The target is a helix-turn-helix transcriptional regulator from Cyanophyceae.

Target sequence: MSQLLATPMAIKWRLTAVMADREVDNERLQELTGFHPGTISKLRNNPPRRIDMETLDKLCQALACTPGDLLRYVSGQDQKVSNDHPFND

Starting binder sequence: YSREFITQKMLEEMLEEYRNNPDIKGPRLFLVPPDEESGEMAIIMFMRVGDRIDIIIEPLPPGTDLDKVMSEMEREWKEDLAEYEARKAAQ

All structures and binding outcomes here were computed, not measured.

## Design 1: D54I+I55F

In binder strand 3, D54 formed a salt bridge with target R50, while I55 lay against target I51 and paired with its backbone. The predicted effect was negative, so the starting binder remained the incumbent. F55 kept the pairing and reached target L71, but I54 could only rest against R50. Losing the charge pair may have hurt, though the bulkier ring could also be responsible.

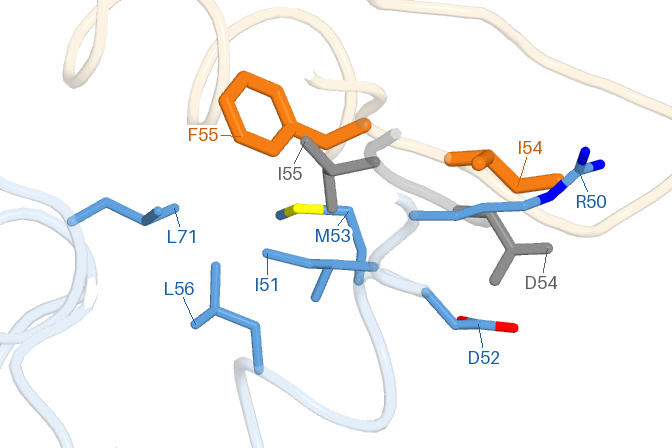
D54I+I55F near target R50, I51 and L71, with old side chains gray, new ones orange and target residues blue. Throughout, dashed lines are the polar contacts of just the one model drawn; the text goes by what most predictions agree on, which may be fewer bonds.

## Design 2: T7S+I56L

The binder's loop residue T7 had no stable partner, and I56 in strand 3 leaned on target R50. The predicted effect was neutral, and neither mutation was kept. S7 grazed target Y73 and L56 still met R50, suggesting that a similar hydrophobe could do the same job.

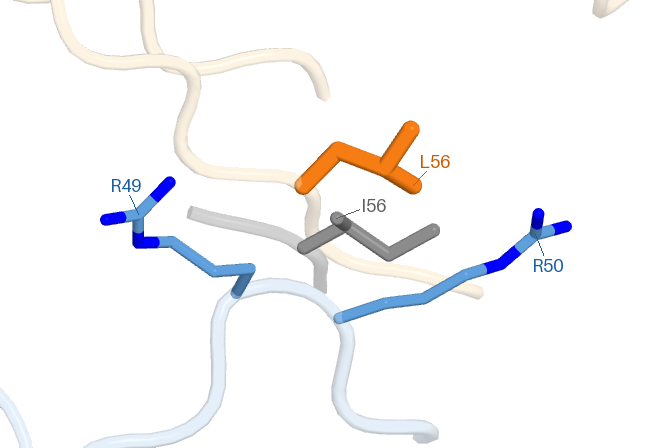
I56L beside target R49 and R50.

## Design 3: E40K+E58D

E40, in a binder loop, brushed target P8 and M9, while E58 in strand 3 just reached target R49. With a neutral predicted effect, the incumbent stayed. K40 skimmed P8, and D58 had no lasting contact. Such marginal contacts probably contributed little, since even a charge reversal was tolerated.

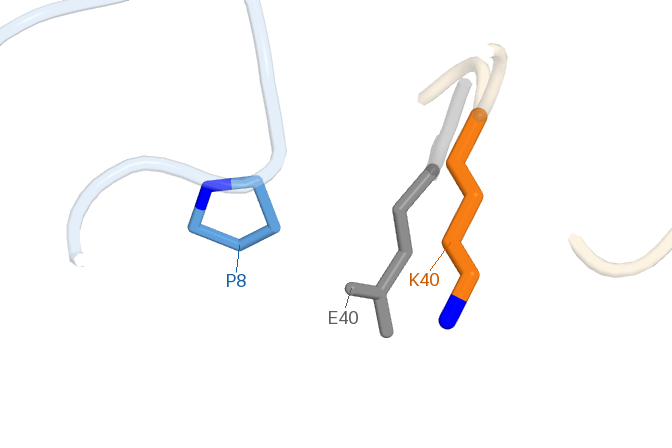
E40K beside target P8.

## Design 4: V32A+R52Y

V32 in binder strand 1 nestled against target M9, A10 and I11, and R52 in strand 3 lay against target D52. The predicted effect was strongly negative, and the pair was discarded. A32 lost valine's contacts, while Y52 hardly reached D52. Alanine may have left a hydrophobic patch underfilled, although this design alone could not separate the mutations.

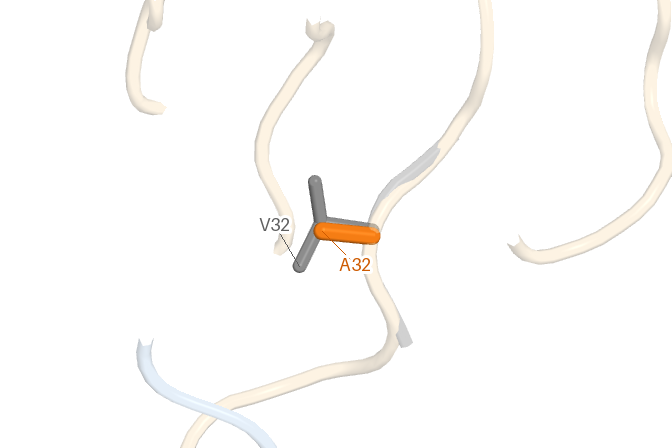
V32A, with the old binder laid onto the new pose.

## Design 5: E40Y+R52Y

Binder R52, the neighbor of target D52, again became tyrosine, now along with E40 at the edge of target P8 and M9. This time the predicted effect was neutral, leaving the incumbent in place. Y40 settled on P8, and Y52 had no steady partner. Tolerance of R52Y here pointed to V32A as the likelier cause of the previous loss.

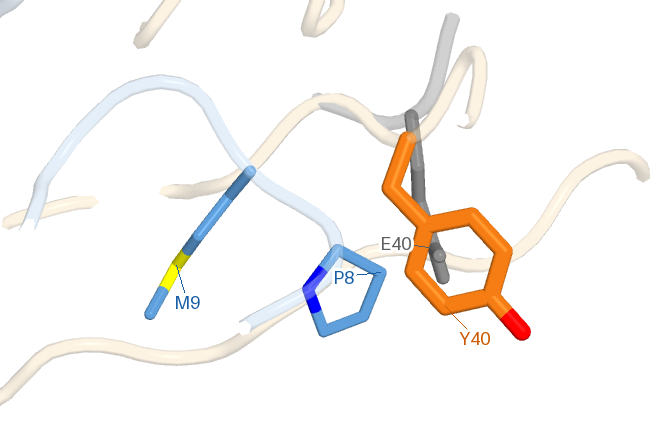
E40Y near target P8 and M9.

## Design 6: L15Q+I53L

L15 in binder helix 1 touched target M53 and P67, and I53 in strand 3 met M53 through both packing and a backbone hydrogen bond. The pair had a negative predicted effect and was dropped. Both new residues preserved those contacts, but binder I55 lost its packing against target I51. Polar glutamine may have suited the nonpolar patch poorly, or leucine may have disturbed the strand.

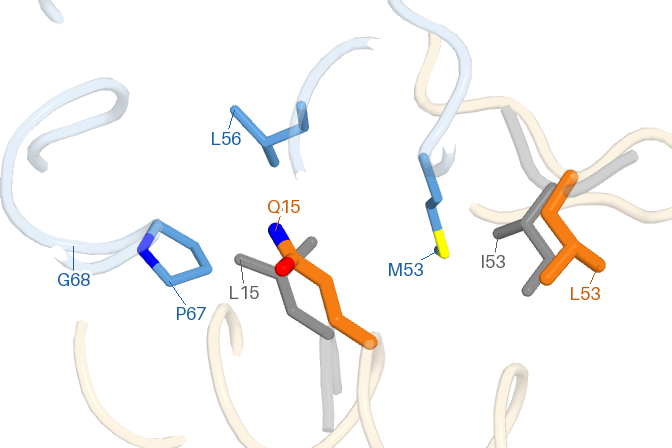
L15Q+I53L near target M53, L56 and P67.

## Design 7: R19Y+E40A

R19 in binder helix 1 made a salt bridge with target D57, while E40 lightly touched target P8 and M9. The predicted effect was neutral, so the incumbent stood. Y19 hydrogen-bonded to D57 and lay against it and target M53, plausibly compensating for the lost bridge. A40 only grazed target T7 and P8.

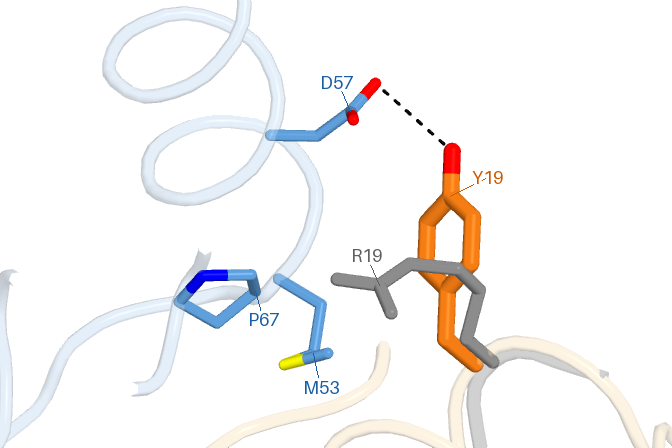
R19Y near target M53, D57 and P67.

## Design 8: E40K+I56M

The charge reversal at binder E40, near target P8 and M9, was combined with a change to I56, which rested on target R50. Neither was retained, as the predicted effect was neutral. K40 remained peripheral and M56 kept the R50 contact, again suggesting latitude among sizable hydrophobes.

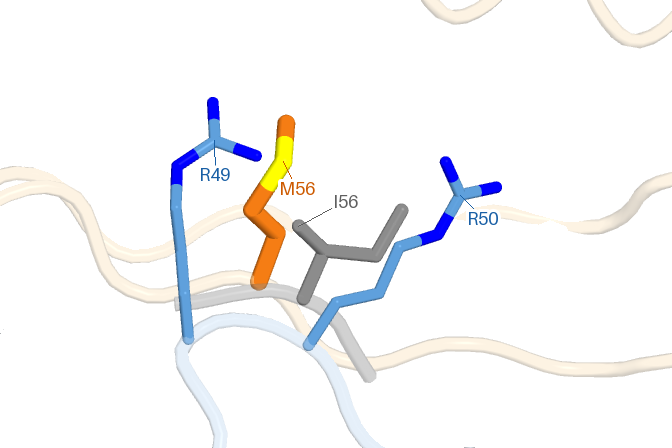
I56M beside target R49 and R50.

## Design 9: I44W+R52N

I44 in binder strand 2 made glancing contact with target I11, and binder R52 adjoined target D52. A strongly negative predicted effect ruled out this pair. The complex could not be modelled reliably, so the new contacts were unknown. Tryptophan may have been too large for its site, but R52N was never tested separately.

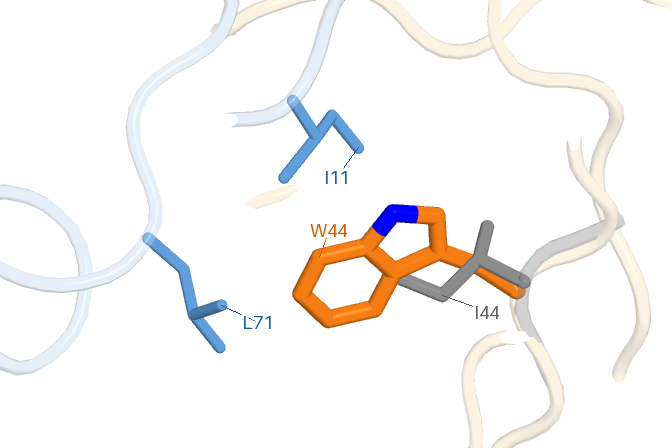
I44W laid onto the earlier pose, near target I11 and L71.

## Design 10: R19F+I55M

Binder R19 paired with target D57, and binder I55 sat against target I51. The predicted effect was strongly negative, and the incumbent was unchanged. No dependable binding arrangement emerged. Unlike arginine or tyrosine, phenylalanine has no side-chain hydrogen bond to offer D57, which may have mattered. Flexible methionine might also have supported the strand less well.

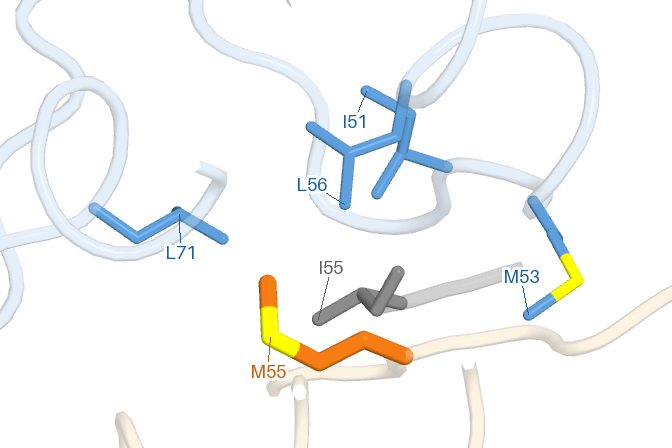
I55M near target I51, M53, L56 and L71.

## Design 11: I6T+L11F

The binder's loop residue I6 skimmed target I11 and Y73, while L11 in helix 1 contacted target I11 and L71. The predicted effect was positive, and this design became the incumbent. In a shifted pose, T6 hydrogen-bonded to Y73 and F11 lay against L71 and Y73. Binder V32 also reached Y73, and binder I44 settled on target I11. Fuller engagement of the tyrosine may explain the gain, though neither mutation could be credited alone.

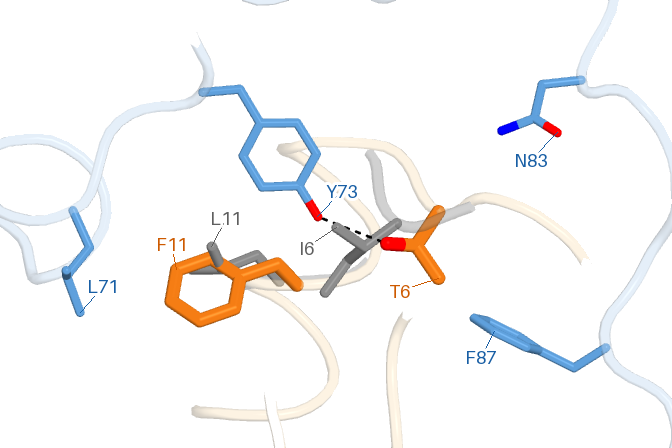
I6T+L11F near target L71 and Y73, with the old binder laid onto the new pose.

## Design 12: A42G+E76D

In the new incumbent, A42 in strand 2 scarcely met target I11, and E76 in helix 2 had no regular partner. The predicted effect proved neutral, and both mutations were left behind. G42 brushed target M9, D76 stayed unengaged, and binder P33 gained a backbone hydrogen bond with target A10. Packing gains and losses nearby may have balanced out.

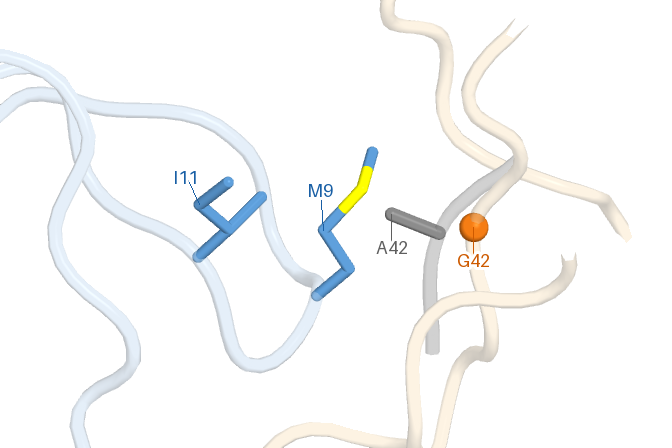
A42G near target M9 and I11.

## Design 13: R19A+I55E

Binder R19 bridged to target D57, while I55 paired with the backbone of target I51 and now touched target M53. The design was rejected for its strongly negative predicted effect. Its placement on the target was too uncertain to read contacts. Plausibly, alanine left D57 without a partner while glutamate brought charge into a hydrophobic site.

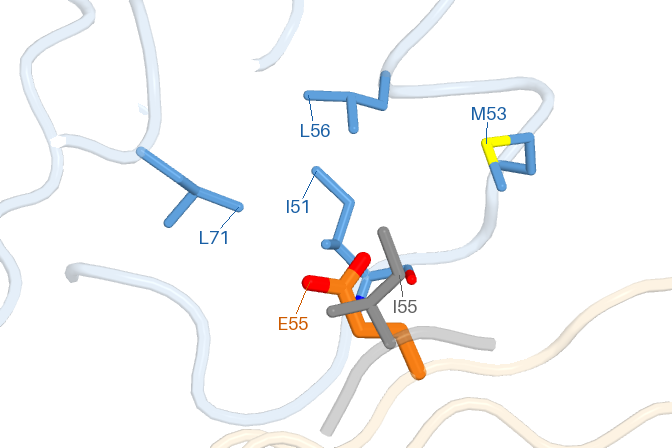
I55E laid onto the earlier pose, near target I51, M53, L56 and L71.

## Design 14: M10V+D80N

M10 in binder helix 1 had no persistent contact, whereas D80 in helix 2 formed a salt bridge with target R50. The predicted effect was negative, so the incumbent held. Neither new residue engaged the target. The pose shifted, binder T6 lost its bond to target Y73, and binder R52 approached the similarly charged R50. Removing an acid beside that arginine seemed the likelier cause.

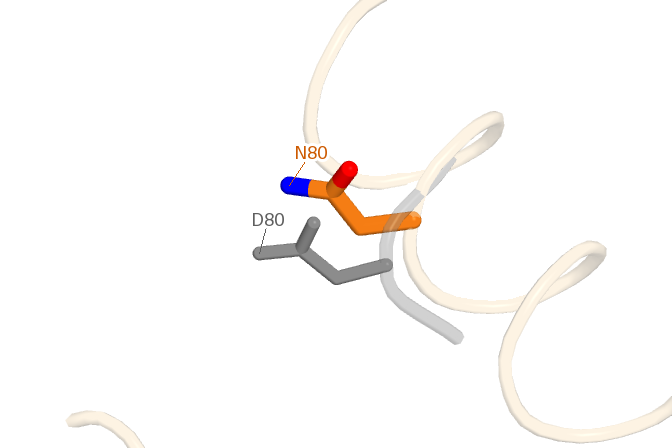
D80N, with the old binder laid onto the new pose.

## Design 15: V32L+P33S

Binder V32 contacted target A10 and Y73, and the adjoining loop residue P33 also rested on Y73. The predicted effect was strongly negative, and neither mutation survived. L32 met target I11 and Y73, and S33 made a backbone-mediated hydrogen bond with Y73. However, the binder moved, losing the T6 bond and the Q8 and F11 packing at that tyrosine. The original pair probably helped position the binder around it.

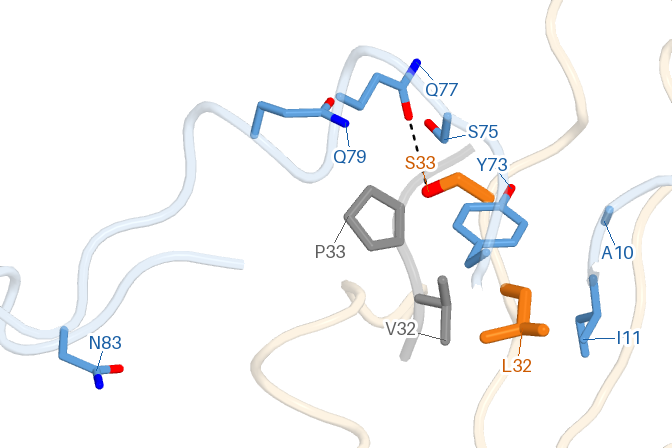
V32L+P33S near target A10, I11 and Y73.

## Design 16: Q8E+I56S

Q8 in binder helix 1 hydrogen-bonded to the backbone of target G68, L71 and Y73, while binder I56 covered target R50. A negative predicted effect left the incumbent in place. The pose shifted, E8 kept only packing against Y73, and S56 merely grazed target R49 and R50. Glutamate lacks glutamine's amide donor and serine offers little packing surface, so either could have contributed.

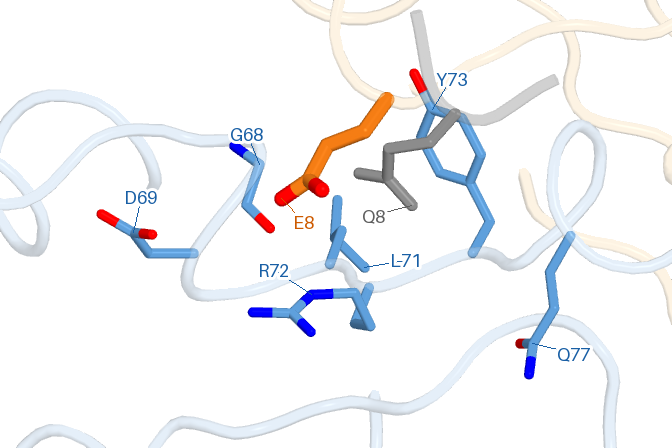
Q8E near target G68, L71, R72 and Y73.

## Design 17: F5Y+E40M

In the binder's loops, F5 had no stable contact and E40 now lay against target P8 and M9. The predicted effect was neutral, and the pair was not adopted. Y5 remained unengaged, while M40 added target T7 to its neighbors. Extra contact at this edge apparently counted for little.

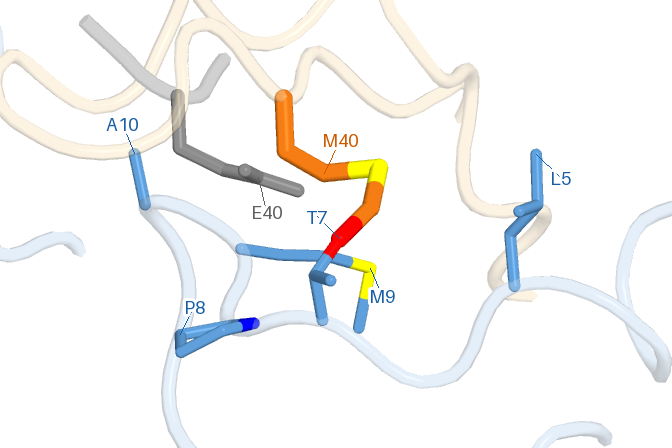
E40M near target T7, P8 and M9.

## Design 18: L60V+S71D

Neither L60 in binder strand 3 nor S71 in helix 2 consistently touched the target. The predicted effect was positive, and both mutations joined the incumbent. V60 and D71 made no steady contact either, so the interface contacts did not explain the gain.

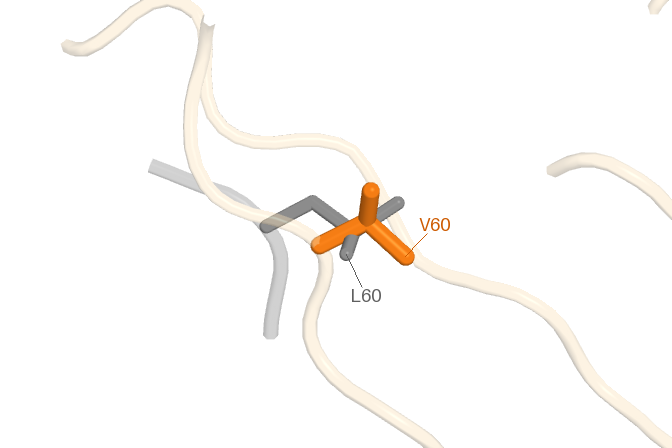
L60V in the binder.

## Design 19: T7S+E40S

The incumbent's loop residue T7 brushed target Y73, and its E40 rested on target M9. With a positive predicted effect, both mutations were carried forward. S7 lightly touched target Y73 and S82, while S40 lay against target P8. These small changes offered no clear explanation, and T7S had earlier belonged to a neutral pair on a different background.

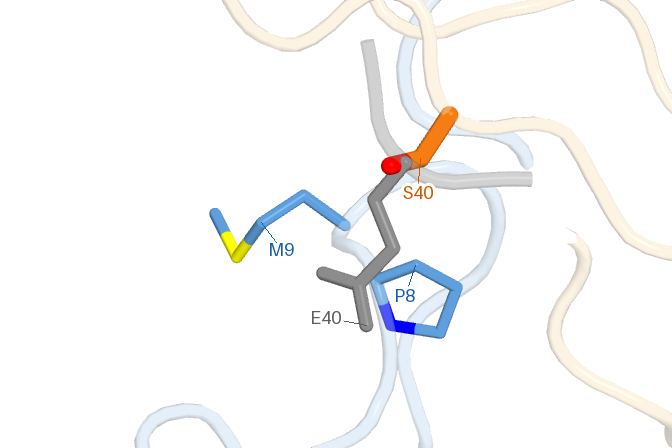
E40S near target P8 and M9.

## What the predictions favor

Design 19 was the best overall, carrying I6T+T7S+L11F+E40S+L60V+S71D. Its interface was confidently modelled, and the predicted effect relative to the start was strongly positive.

Final binder sequence: YSREFTSQKMFEEMLEEYRNNPDIKGPRLFLVPPDEESGSMAIIMFMRVGDRIDIIIEPVPPGTDLDKVMDEMEREWKEDLAEYEARKAAQ

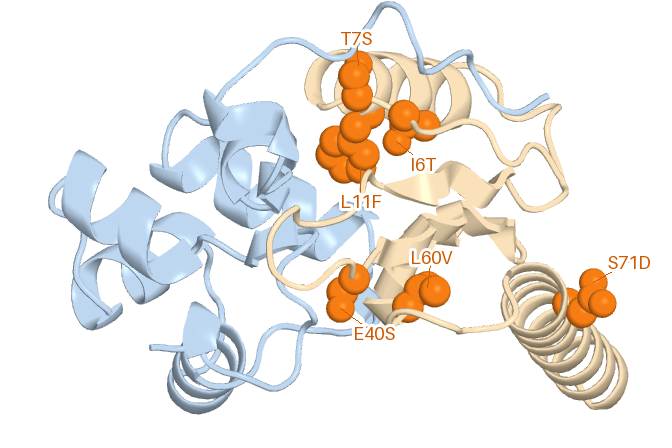
The final complex, with the target pale blue, the binder pale orange and side chains that differ from the start as orange spheres.

The predictions favor a binder that surrounds target L71 and Y73, with a hydrogen-bonding threonine at position 6, a glutamine at 8 to bond with the target backbone, and an aromatic ring at 11. Valine at 32 and proline at 33 complete this patch. Designs with either a smaller or a larger residue at 32 fared much worse.

Binder positions 53, 55 and 57 pair with the backbone of target M53, I51 and R49. The favored side chains here are isoleucines, supported by leucine at 15 and a sizable hydrophobe at 56. Around them, the predictions favor acids at binder 54 and 80 facing target R50, and a hydrogen-bond donor such as arginine or tyrosine at 19 facing target D57. Binder position 40 accepts many side chains.

Because mutations came in pairs, individual liabilities remain inferences. The predictions argue against great bulk at binder 44, a polar residue at 15, an acid at 8, replacing isoleucine at 55, and removing the acids that face target R50.